# Fitting a minibinder to a 2Fe-2S ferredoxin domain

How does a small protein grip a surface where acidic side chains, exposed backbone and hydrophobic groups lie side by side? Covering hydrophobic groups generally pays, but a polar group stripped of water needs a new partner. That was the problem posed by our target, a 2Fe-2S ferredoxin-type domain-containing protein from Alphaproteobacteria.

Target sequence: MTSVPLIFRQSDGSETPVEVQSGRTVMEAAVMAGIPGIEGECGGSLSCATCHVYAPEGFEAPGDYEADMLDFAESPRRETSRLSCQIKVMPELAGTVFEVPA

Starting minibinder, 92 residues: NSQRARRRRGNLLADVTVRVRGHVVEQTISAPISEVRRARRSRAAMERLAKRAIRREMRAIQRQFRPVRSLRDHHEIMMERFRLVMLAFLNQ

Backbone model:
């Protein structure tokens, strides 16, 4: 199992580095680290959109089901919007910055 | 799956019930009647209103029905809920 460093950026510009095991989700990393604004109330079932994040430009696009669910997120949808419960943590994500919606 | 619309204190309330593979979701989704009437001008306006109304209740429903674990089930529940709210608001 490989530990992967991720970065969560708040709307005020503050950044929180988080180490998470490869194979978990970005949402799980955020929830375990207590990142404000990412609650994961649905446990990764896509019921909540409370795991909404903005990924870096050029990040892989959401699948059709996730794209439909993004319309129900409380925070504004952008072209970079993802549901973090759908992003599997892999070693190639090391150092990736996810912005937490305000 | 079912919906029922009712009016209370200037709001239209859509009571919806959705069943998907053993999960039952019951929820009341509301919007001001004036907003519903304005949204009748176009389907796109009604869709935006229905989505806003659903978003306001998402946290409450999620706390009640946390066991829904699959993307397919959750997507089906959300899309059916959206369809039923649209039906209720369009038929007022």
């Amino acid at each position: 199992m490989t530990s992967v460093p991720l970065i969560f950026r708040q709307s005020d510009g503050s950044e929180t580095p988080v180490e998470v095991q490869s194979g978990r989700t970005v949402m799980e990393a955020a929830v375990m680290a207590g990142i404000p604004g990412i609650e994961g109330e649905c446990g990764g079932s896509l019921s909540c959109a409370t795991c909404h994040v903005y990924a870096p430009e050029g990040f892989e696009a959401p699948g059709d089901y996730e794209a439909d669910m993004l319309d129900f997120a409380e925070s504004p949808r952008r072209e970079t919007s993802r549901l973090s419960c759908q992003i599997k943590v892999m070693p190639e994500l090391a150092g990736t910055v996810f912005e937490v919606p305000a | 799956n079912s919906q029922r619309a009712r009016r209370r204190r200037g709001n239209l309330l859509a009571d919806v019930t959705v069943r998907v593979r053993g999960h039952v979701v019951e929820q009341t989704i509301s919007a001001p009647i004036s907003e519903v009437r304005r949204a009748r001008r176009s389907r796109a306006a009604m869709e935006r209103l229905a989505k806003r109304a659903i978003r306001r209740e998402m946290r409450a429903i999620q706390r009640q029905f946390r066991p829904v674990r699959s993307l397919r089930d959750h997507h089906e529940i959300m899309m059916e809920r959206f369809r039923l709210v649209m039906l209720a608001f369009l038929n007022q």

All structures and binding effects described here were computed, not measured.

The binder initially met the target through helices 2 and 3. At each step, a script made replacements in the working design, meaning the best one so far.

## Step 1: Arg72Ile + His75Val

We begin on binder helix 3, where Arg72Ile + His75Val gave a poorer predicted binder. Both original residues had rested against target Tyr65, and the histidine had also hydrogen-bonded to target Asp68. The variant could not be placed reliably, so its contacts were unknown, and this step could not divide the blame.

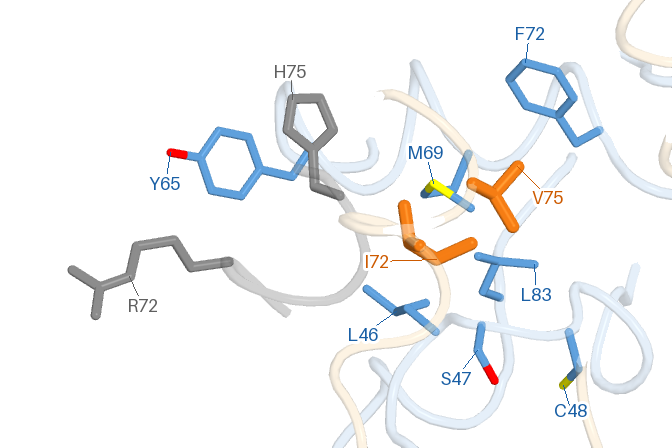
Arg72Ile + His75Val overlaid on the earlier pose, with old side chains gray, new ones orange, and target residues including Tyr65 and Met69 blue. The close-ups each come from a single predicted structure, whose polar contacts are dashed; only those that persist from model to model count as bonds in the text.

## Step 2: His75Ile

His75Ile alone ranked worse than the starting design, with no dependable binding arrangement. Isoleucine branches close to the backbone and its side chain cannot hydrogen-bond to target Asp68, so either shape or polarity may have mattered.

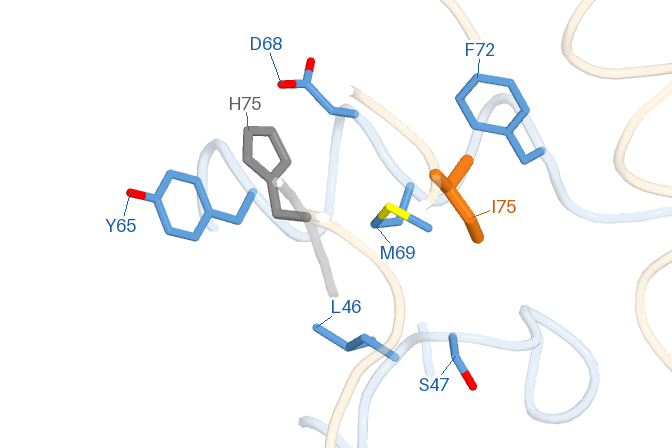
His75Ile overlaid on the earlier pose, with target Tyr65, Asp68 and Met69.

## Step 3: Leu71Ile + His75Ile

Leu71Ile + His75Ile, both on helix 3, was computed to be unfavorable. Binder Leu71 had touched target Leu46 and Tyr65, but the new complex was too uncertain to read. Since His75Ile had already lost alone, this said little about position 71. The starting design stayed.

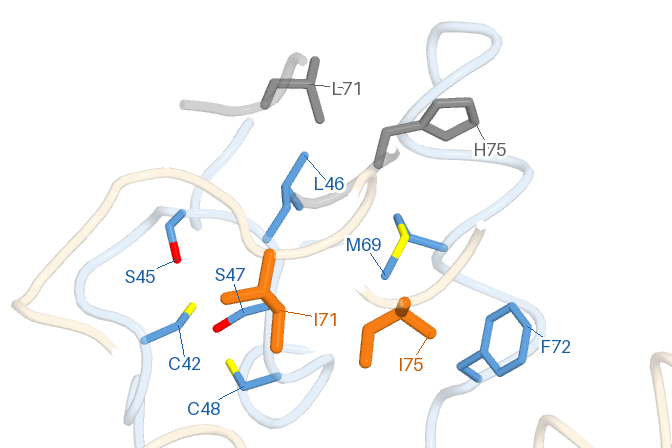
Leu71Ile + His75Ile overlaid on the earlier pose, with target Leu46, Met69 and Phe72.

## Step 4: His74Met

His74Met, also on helix 3, brought a large predicted gain. The histidine had sat against target Ser45 and Ser47, whereas methionine reached target Cys48 and Met69. Binder Leu71 and His75 also picked up target Met69, while binder Met79 left target Asp68.

A flexible, nonpolar side chain plausibly fitted this sulfur-containing patch better than a rigid, polar ring. This variant became the working design.

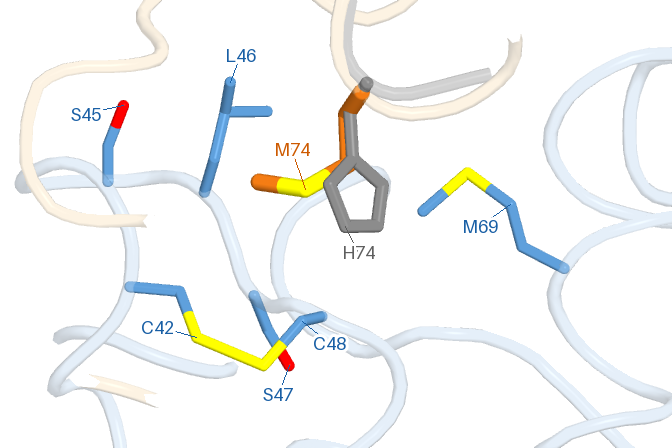
His74Met with target Ser45, Ser47, Cys48 and Met69.

## Step 5: Arg9Gly + Arg81Ile

Arg9Gly + Arg81Ile, in a loop and on helix 3 respectively, ranked better and was carried forward. Neither position held a lasting contact with the target, before or after.

Elsewhere, binder Gln62 gained hydrogen bonds to the backbone of target Cys48 and Ala49, and binder Met58 shifted from target Cys48 to Ala49. Binder Leu71 and His75 let go of target Met69. The effect may have been indirect, and neither replacement could be credited alone.

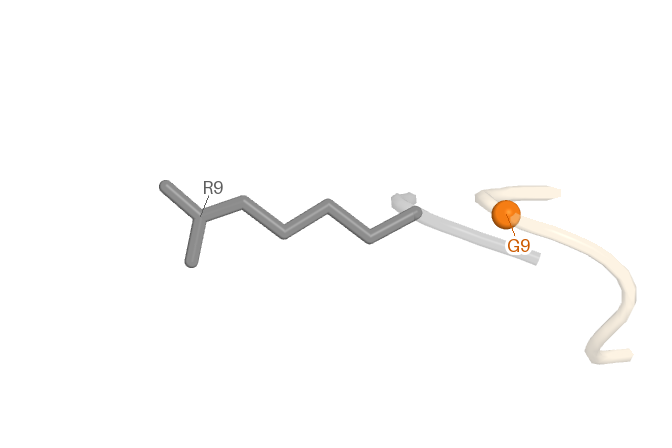
Arg9Gly, with no target residue near enough to draw.

## Step 6: His75Asn

His75Asn on helix 3 was a predicted loss. Asparagine kept the hydrogen bond to target Asp68 and the contact with Tyr65, but packed against target Met69 in place of Asp68. Binder Met79 also lost target Phe72. Apparently the hydrogen bond was not enough, and the fit of the histidine ring mattered too.

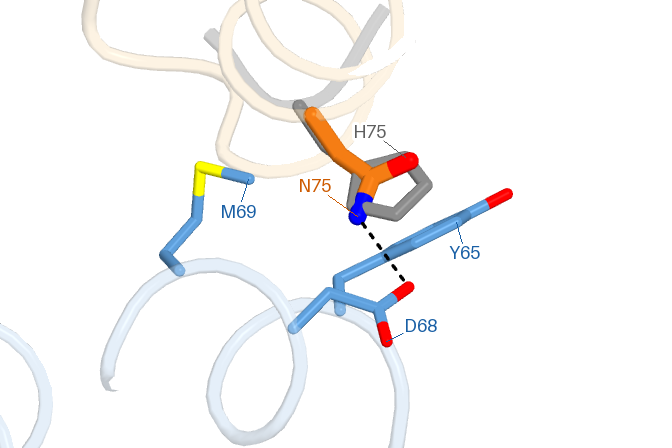
His75Asn with target Tyr65, Asp68 and Met69.

## Step 7: Gln62Arg

Over on helix 2, Gln62Arg made a poorer predicted binder. Arginine retained the hydrogen bond to the backbone of target Cys48 but dropped the one to Ala49. Binder Arg55 and Arg69 also lost their bonds to the target backbone at Ala73 and Gly43. An acidic target might seem to invite positive charge, yet this spot appeared to suit the shorter, neutral amide.

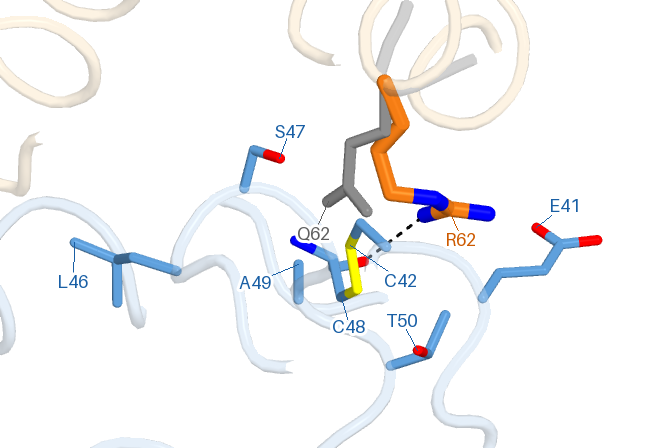
Gln62Arg with target Ser47, Cys48 and Ala49.

## Step 8: Met58Tyr

Met58Tyr, one turn earlier on helix 2, ranked far worse. Methionine had lain against target Ala49 and Phe72. Tyrosine gave up Phe72, reached target Leu46 and Ser47, and hydrogen-bonded to the Leu46 backbone. Meanwhile, binder Gln62 and Arg69 lost their bonds to the target backbone. The bulky ring probably made its own contacts at the expense of others.

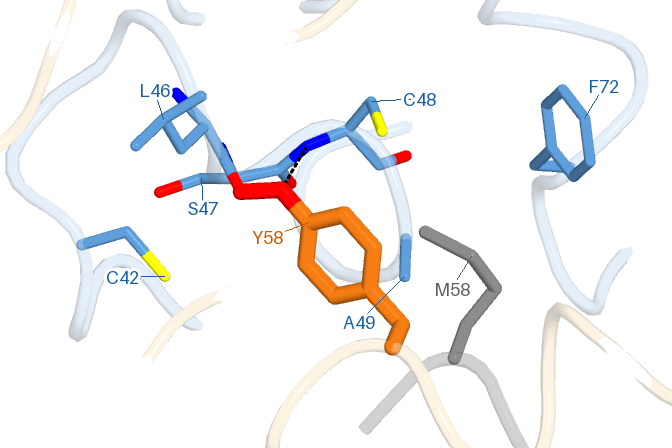
Met58Tyr with target Leu46, Ser47, Ala49 and Phe72.

## Step 9: Arg55Asp + Gln62Ser

Arg55Asp + Gln62Ser, both on helix 2, was computed to be strongly unfavorable, and no trustworthy complex emerged. Binder Arg55 had bonded to the backbone of target Asp71 and Ala73 and lain against Glu74. Aspartate would bring negative charge among those acids, while serine might fall short of the backbone that glutamine had reached. Either could have contributed.

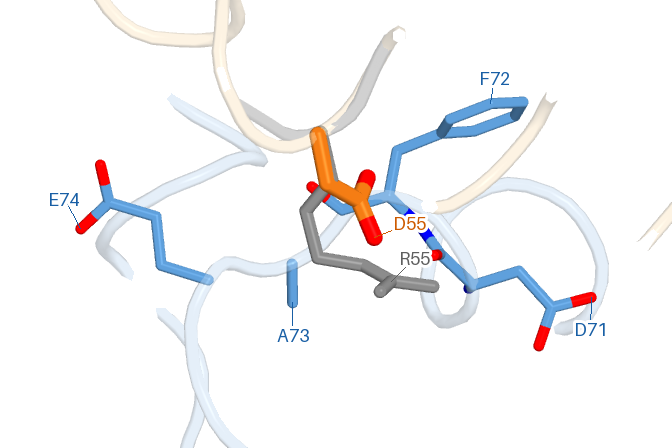
Arg55Asp overlaid on the earlier pose, with target Asp71, Phe72, Ala73 and Glu74.

## Step 10: Arg59Ile + Met74Ser

Arg59Ile + Met74Ser, spanning helices 2 and 3, produced a large predicted loss. Arginine's salt bridges to target Glu39 and Glu74 vanished, and isoleucine made no lasting contact in return. Where methionine had packed against target Leu46 and Met69, serine only grazed the target loop from Ser45 to Ser47. Binder Gln62 lost its backbone partners as well. Charge pairing and packing went together, so their costs could not be separated.

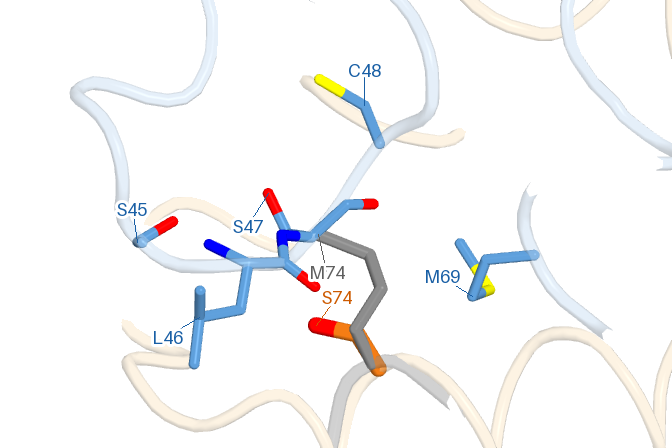
Met74Ser with target Ser45, Leu46, Ser47 and Met69.

## Step 11: Phe65Leu + Leu87Arg

Phe65Leu + Leu87Arg, on binder helices 2 and 3, gave a better predicted binder and entered the working design. Neither the old nor the new residues consistently touched the target. However, binder Arg66 gained a backbone hydrogen bond with target Ser45, and binder Met79 regained target Asp68. The helices may have settled differently, but the contacts did not reveal which replacement helped.

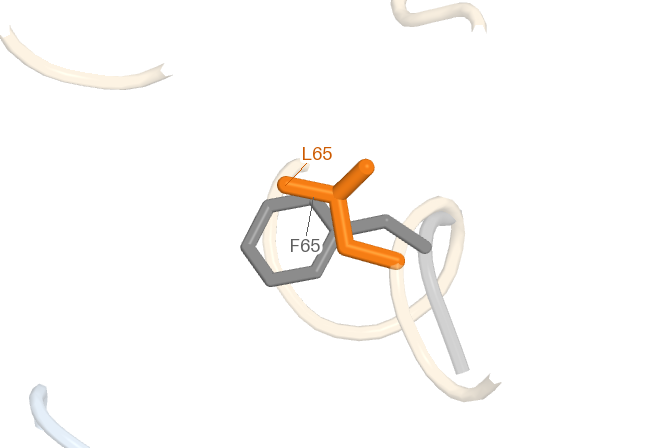
Phe65Leu, with no target residue close enough to show.

## Step 12: Ile29Phe

Ile29Phe, on binder strand 3, left the ranking essentially unchanged. Neither side chain engaged the target, which was consistent with a neutral result. The working design kept its isoleucine.

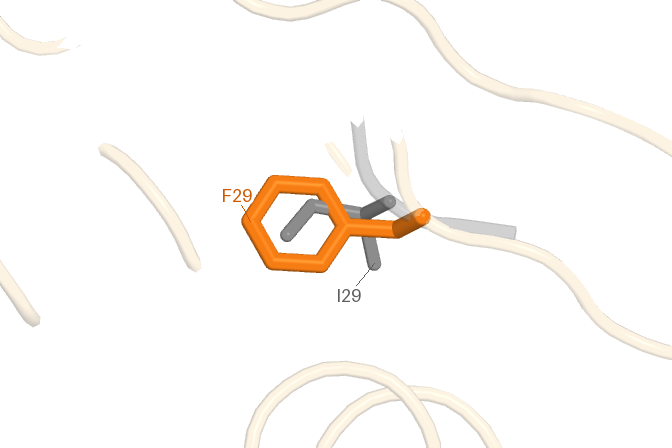
Ile29Phe, with no target residue within drawing distance.

## Step 13: Met79Arg

Met79Arg on helix 3 ranked worse. Methionine had leaned on target Asp68 and Phe72, while arginine held on to neither. No stable salt bridge formed despite the nearby acid, so the replacement seemingly surrendered useful packing for nothing.

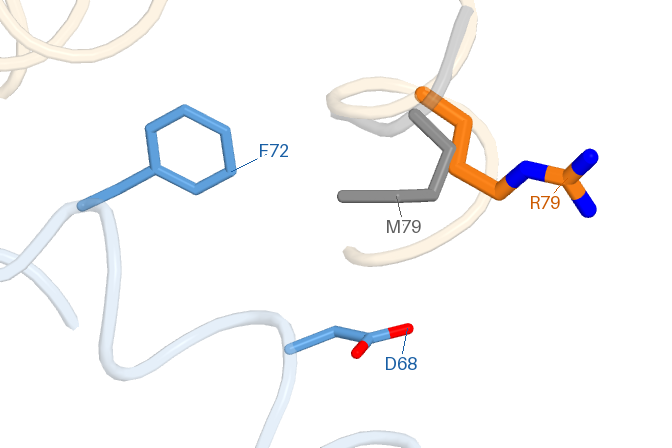
Met79Arg with target Asp68 and Phe72.

## Step 14: His75Ile

His75Ile, now made on helix 3 of the updated working design, was a large predicted loss. Histidine had still been touching target Tyr65 and bonding to Asp68, and the isoleucine variant again had no reliable placement. The gains elsewhere had apparently not made this histidine dispensable.

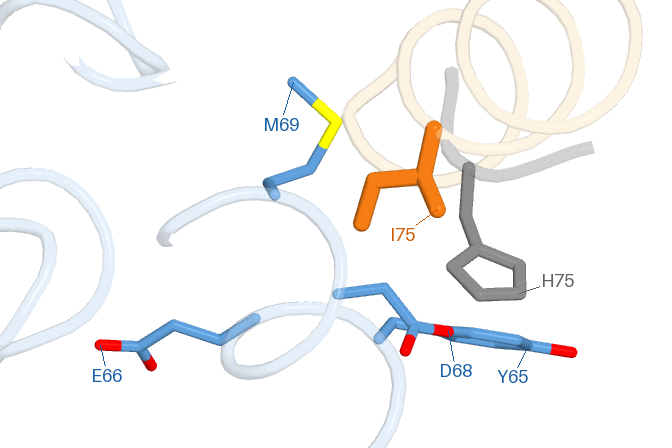
His75Ile with target Tyr65, Glu66, Asp68 and Met69.

## Step 15: Leu71Pro + Phe82Met

Leu71Pro + Phe82Met, both on helix 3, made a far poorer predicted binder. Leucine had contacted target Tyr65, Glu66 and Gln86, whereas proline met only target Leu46. Binder position 82 merely brushed target Phe72 in either form. Binder Gln62 and Arg66 also lost their hydrogen bonds to the target loop. Proline, which constrains the backbone, was a plausible cause, but it was never tried alone.

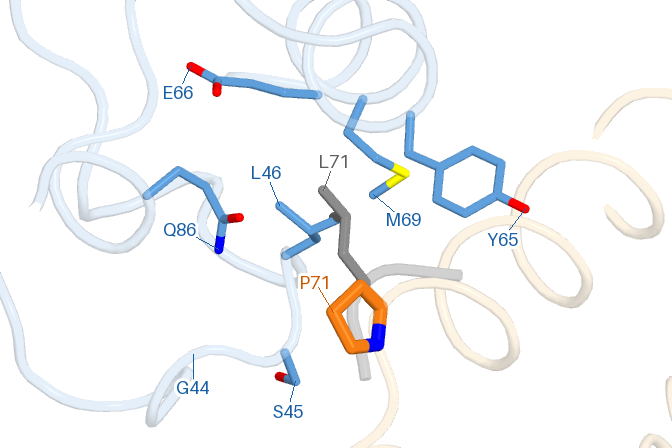
Leu71Pro with target Leu46, Tyr65, Glu66 and Gln86.

## Step 16: Met58Trp + Met74Val

Met58Trp + Met74Val, on helices 2 and 3, was computed to be highly unfavorable. Tryptophan kept target Ala49 and Phe72 and added Met69, while valine kept target Leu46 but lost Met69. Hydrogen bonds to the target backbone disappeared, from binder Arg55 to Ala73 and from binder Gln62 to Cys48 and Ala49. Redistributing bulk may have covered similar surface while displacing those polar groups.

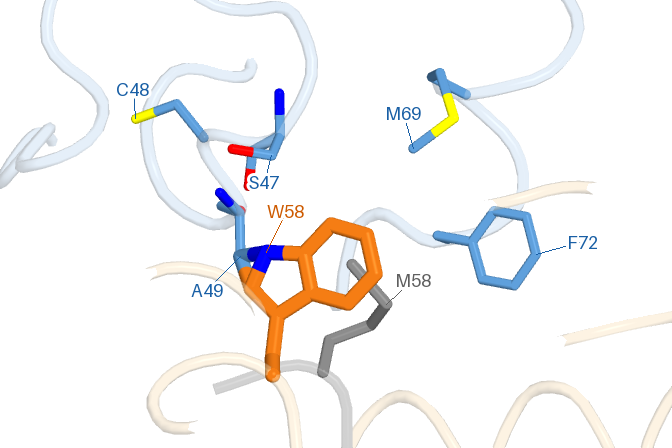
Met58Trp with target Ala49, Met69 and Phe72.

## Step 17: His75Leu

His75Leu on helix 3 ranked far worse. Leucine still touched target Tyr65 and Asp68 and added Met69, but could not supply the hydrogen bond to Asp68. Binder Lys51 also lost target Phe72, and binder Arg55 lost its bond to target Ala73 and its contact with Glu74. Covering a carboxylate without offering it a partner was probably costly.

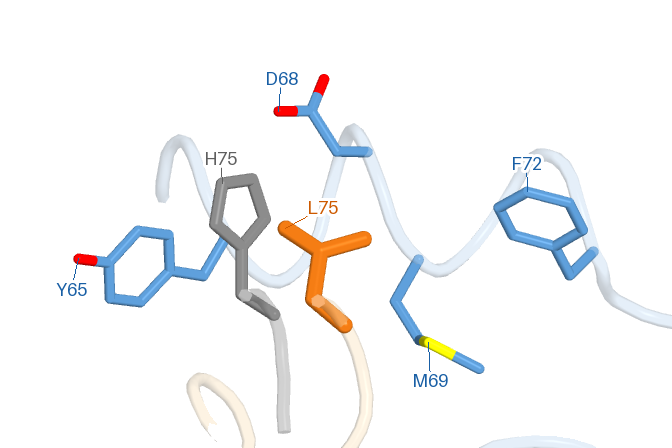
His75Leu with target Tyr65, Asp68, Met69 and Phe72.

## The resulting design

The best design overall came from step 11 and carried Arg9Gly + Phe65Leu + His74Met + Arg81Ile + Leu87Arg. It ranked far better than the start, with a confidently predicted interface.

Final sequence: NSQRARRRGGNLLADVTVRVRGHVVEQTISAPISEVRRARRSRAAMERLAKRAIRREMRAIQRQLRPVRSLRDMHEIMMEIFRLVMRAFLNQ

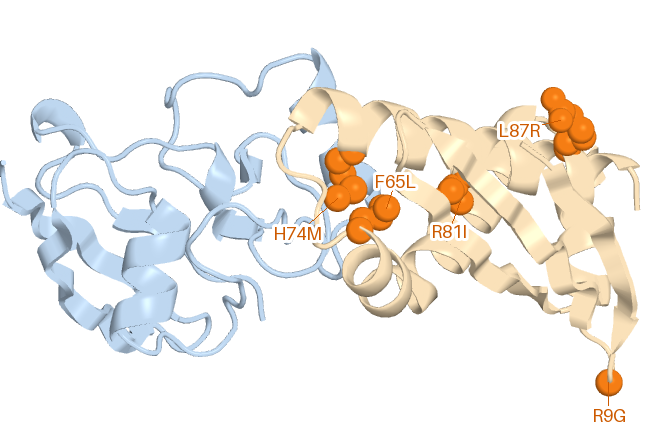
The whole final complex, with the target pale blue, the binder pale orange, and side chains that differ from the start as orange spheres.

## What this target wants from a binder

So what should we take away? For packing, the predictions favored flexible, nonpolar side chains: binder Met74 against target Leu46 and Met69, binder Met58 against target Ala49 and Phe72, and binder Met79 against target Asp68 and Phe72. Binder Ile54, Leu71 and Met78 extended this surface, though none was tested alone.

For hydrogen bonding, they favored histidine at binder position 75, combining a ring against target Tyr65 with a bond to Asp68, and glutamine at position 62, matching the target backbone at Cys48 and Ala49. Around these, binder Lys51, Arg59 and Arg66 paired with target acids, while binder Arg55 and Arg69 bonded to the target backbone, although their individual worth was not isolated.

The predictions disfavored aliphatic residues or asparagine at binder position 75, tyrosine at 58, and arginine at 62 or 79. With less certainty, because the replacements came in pairs, they also argued against tryptophan at 58, short side chains at 74, proline at 71, and removing the arginines at 55 or 59. Above all, they favored packing that left the hydrogen bonds to the target intact.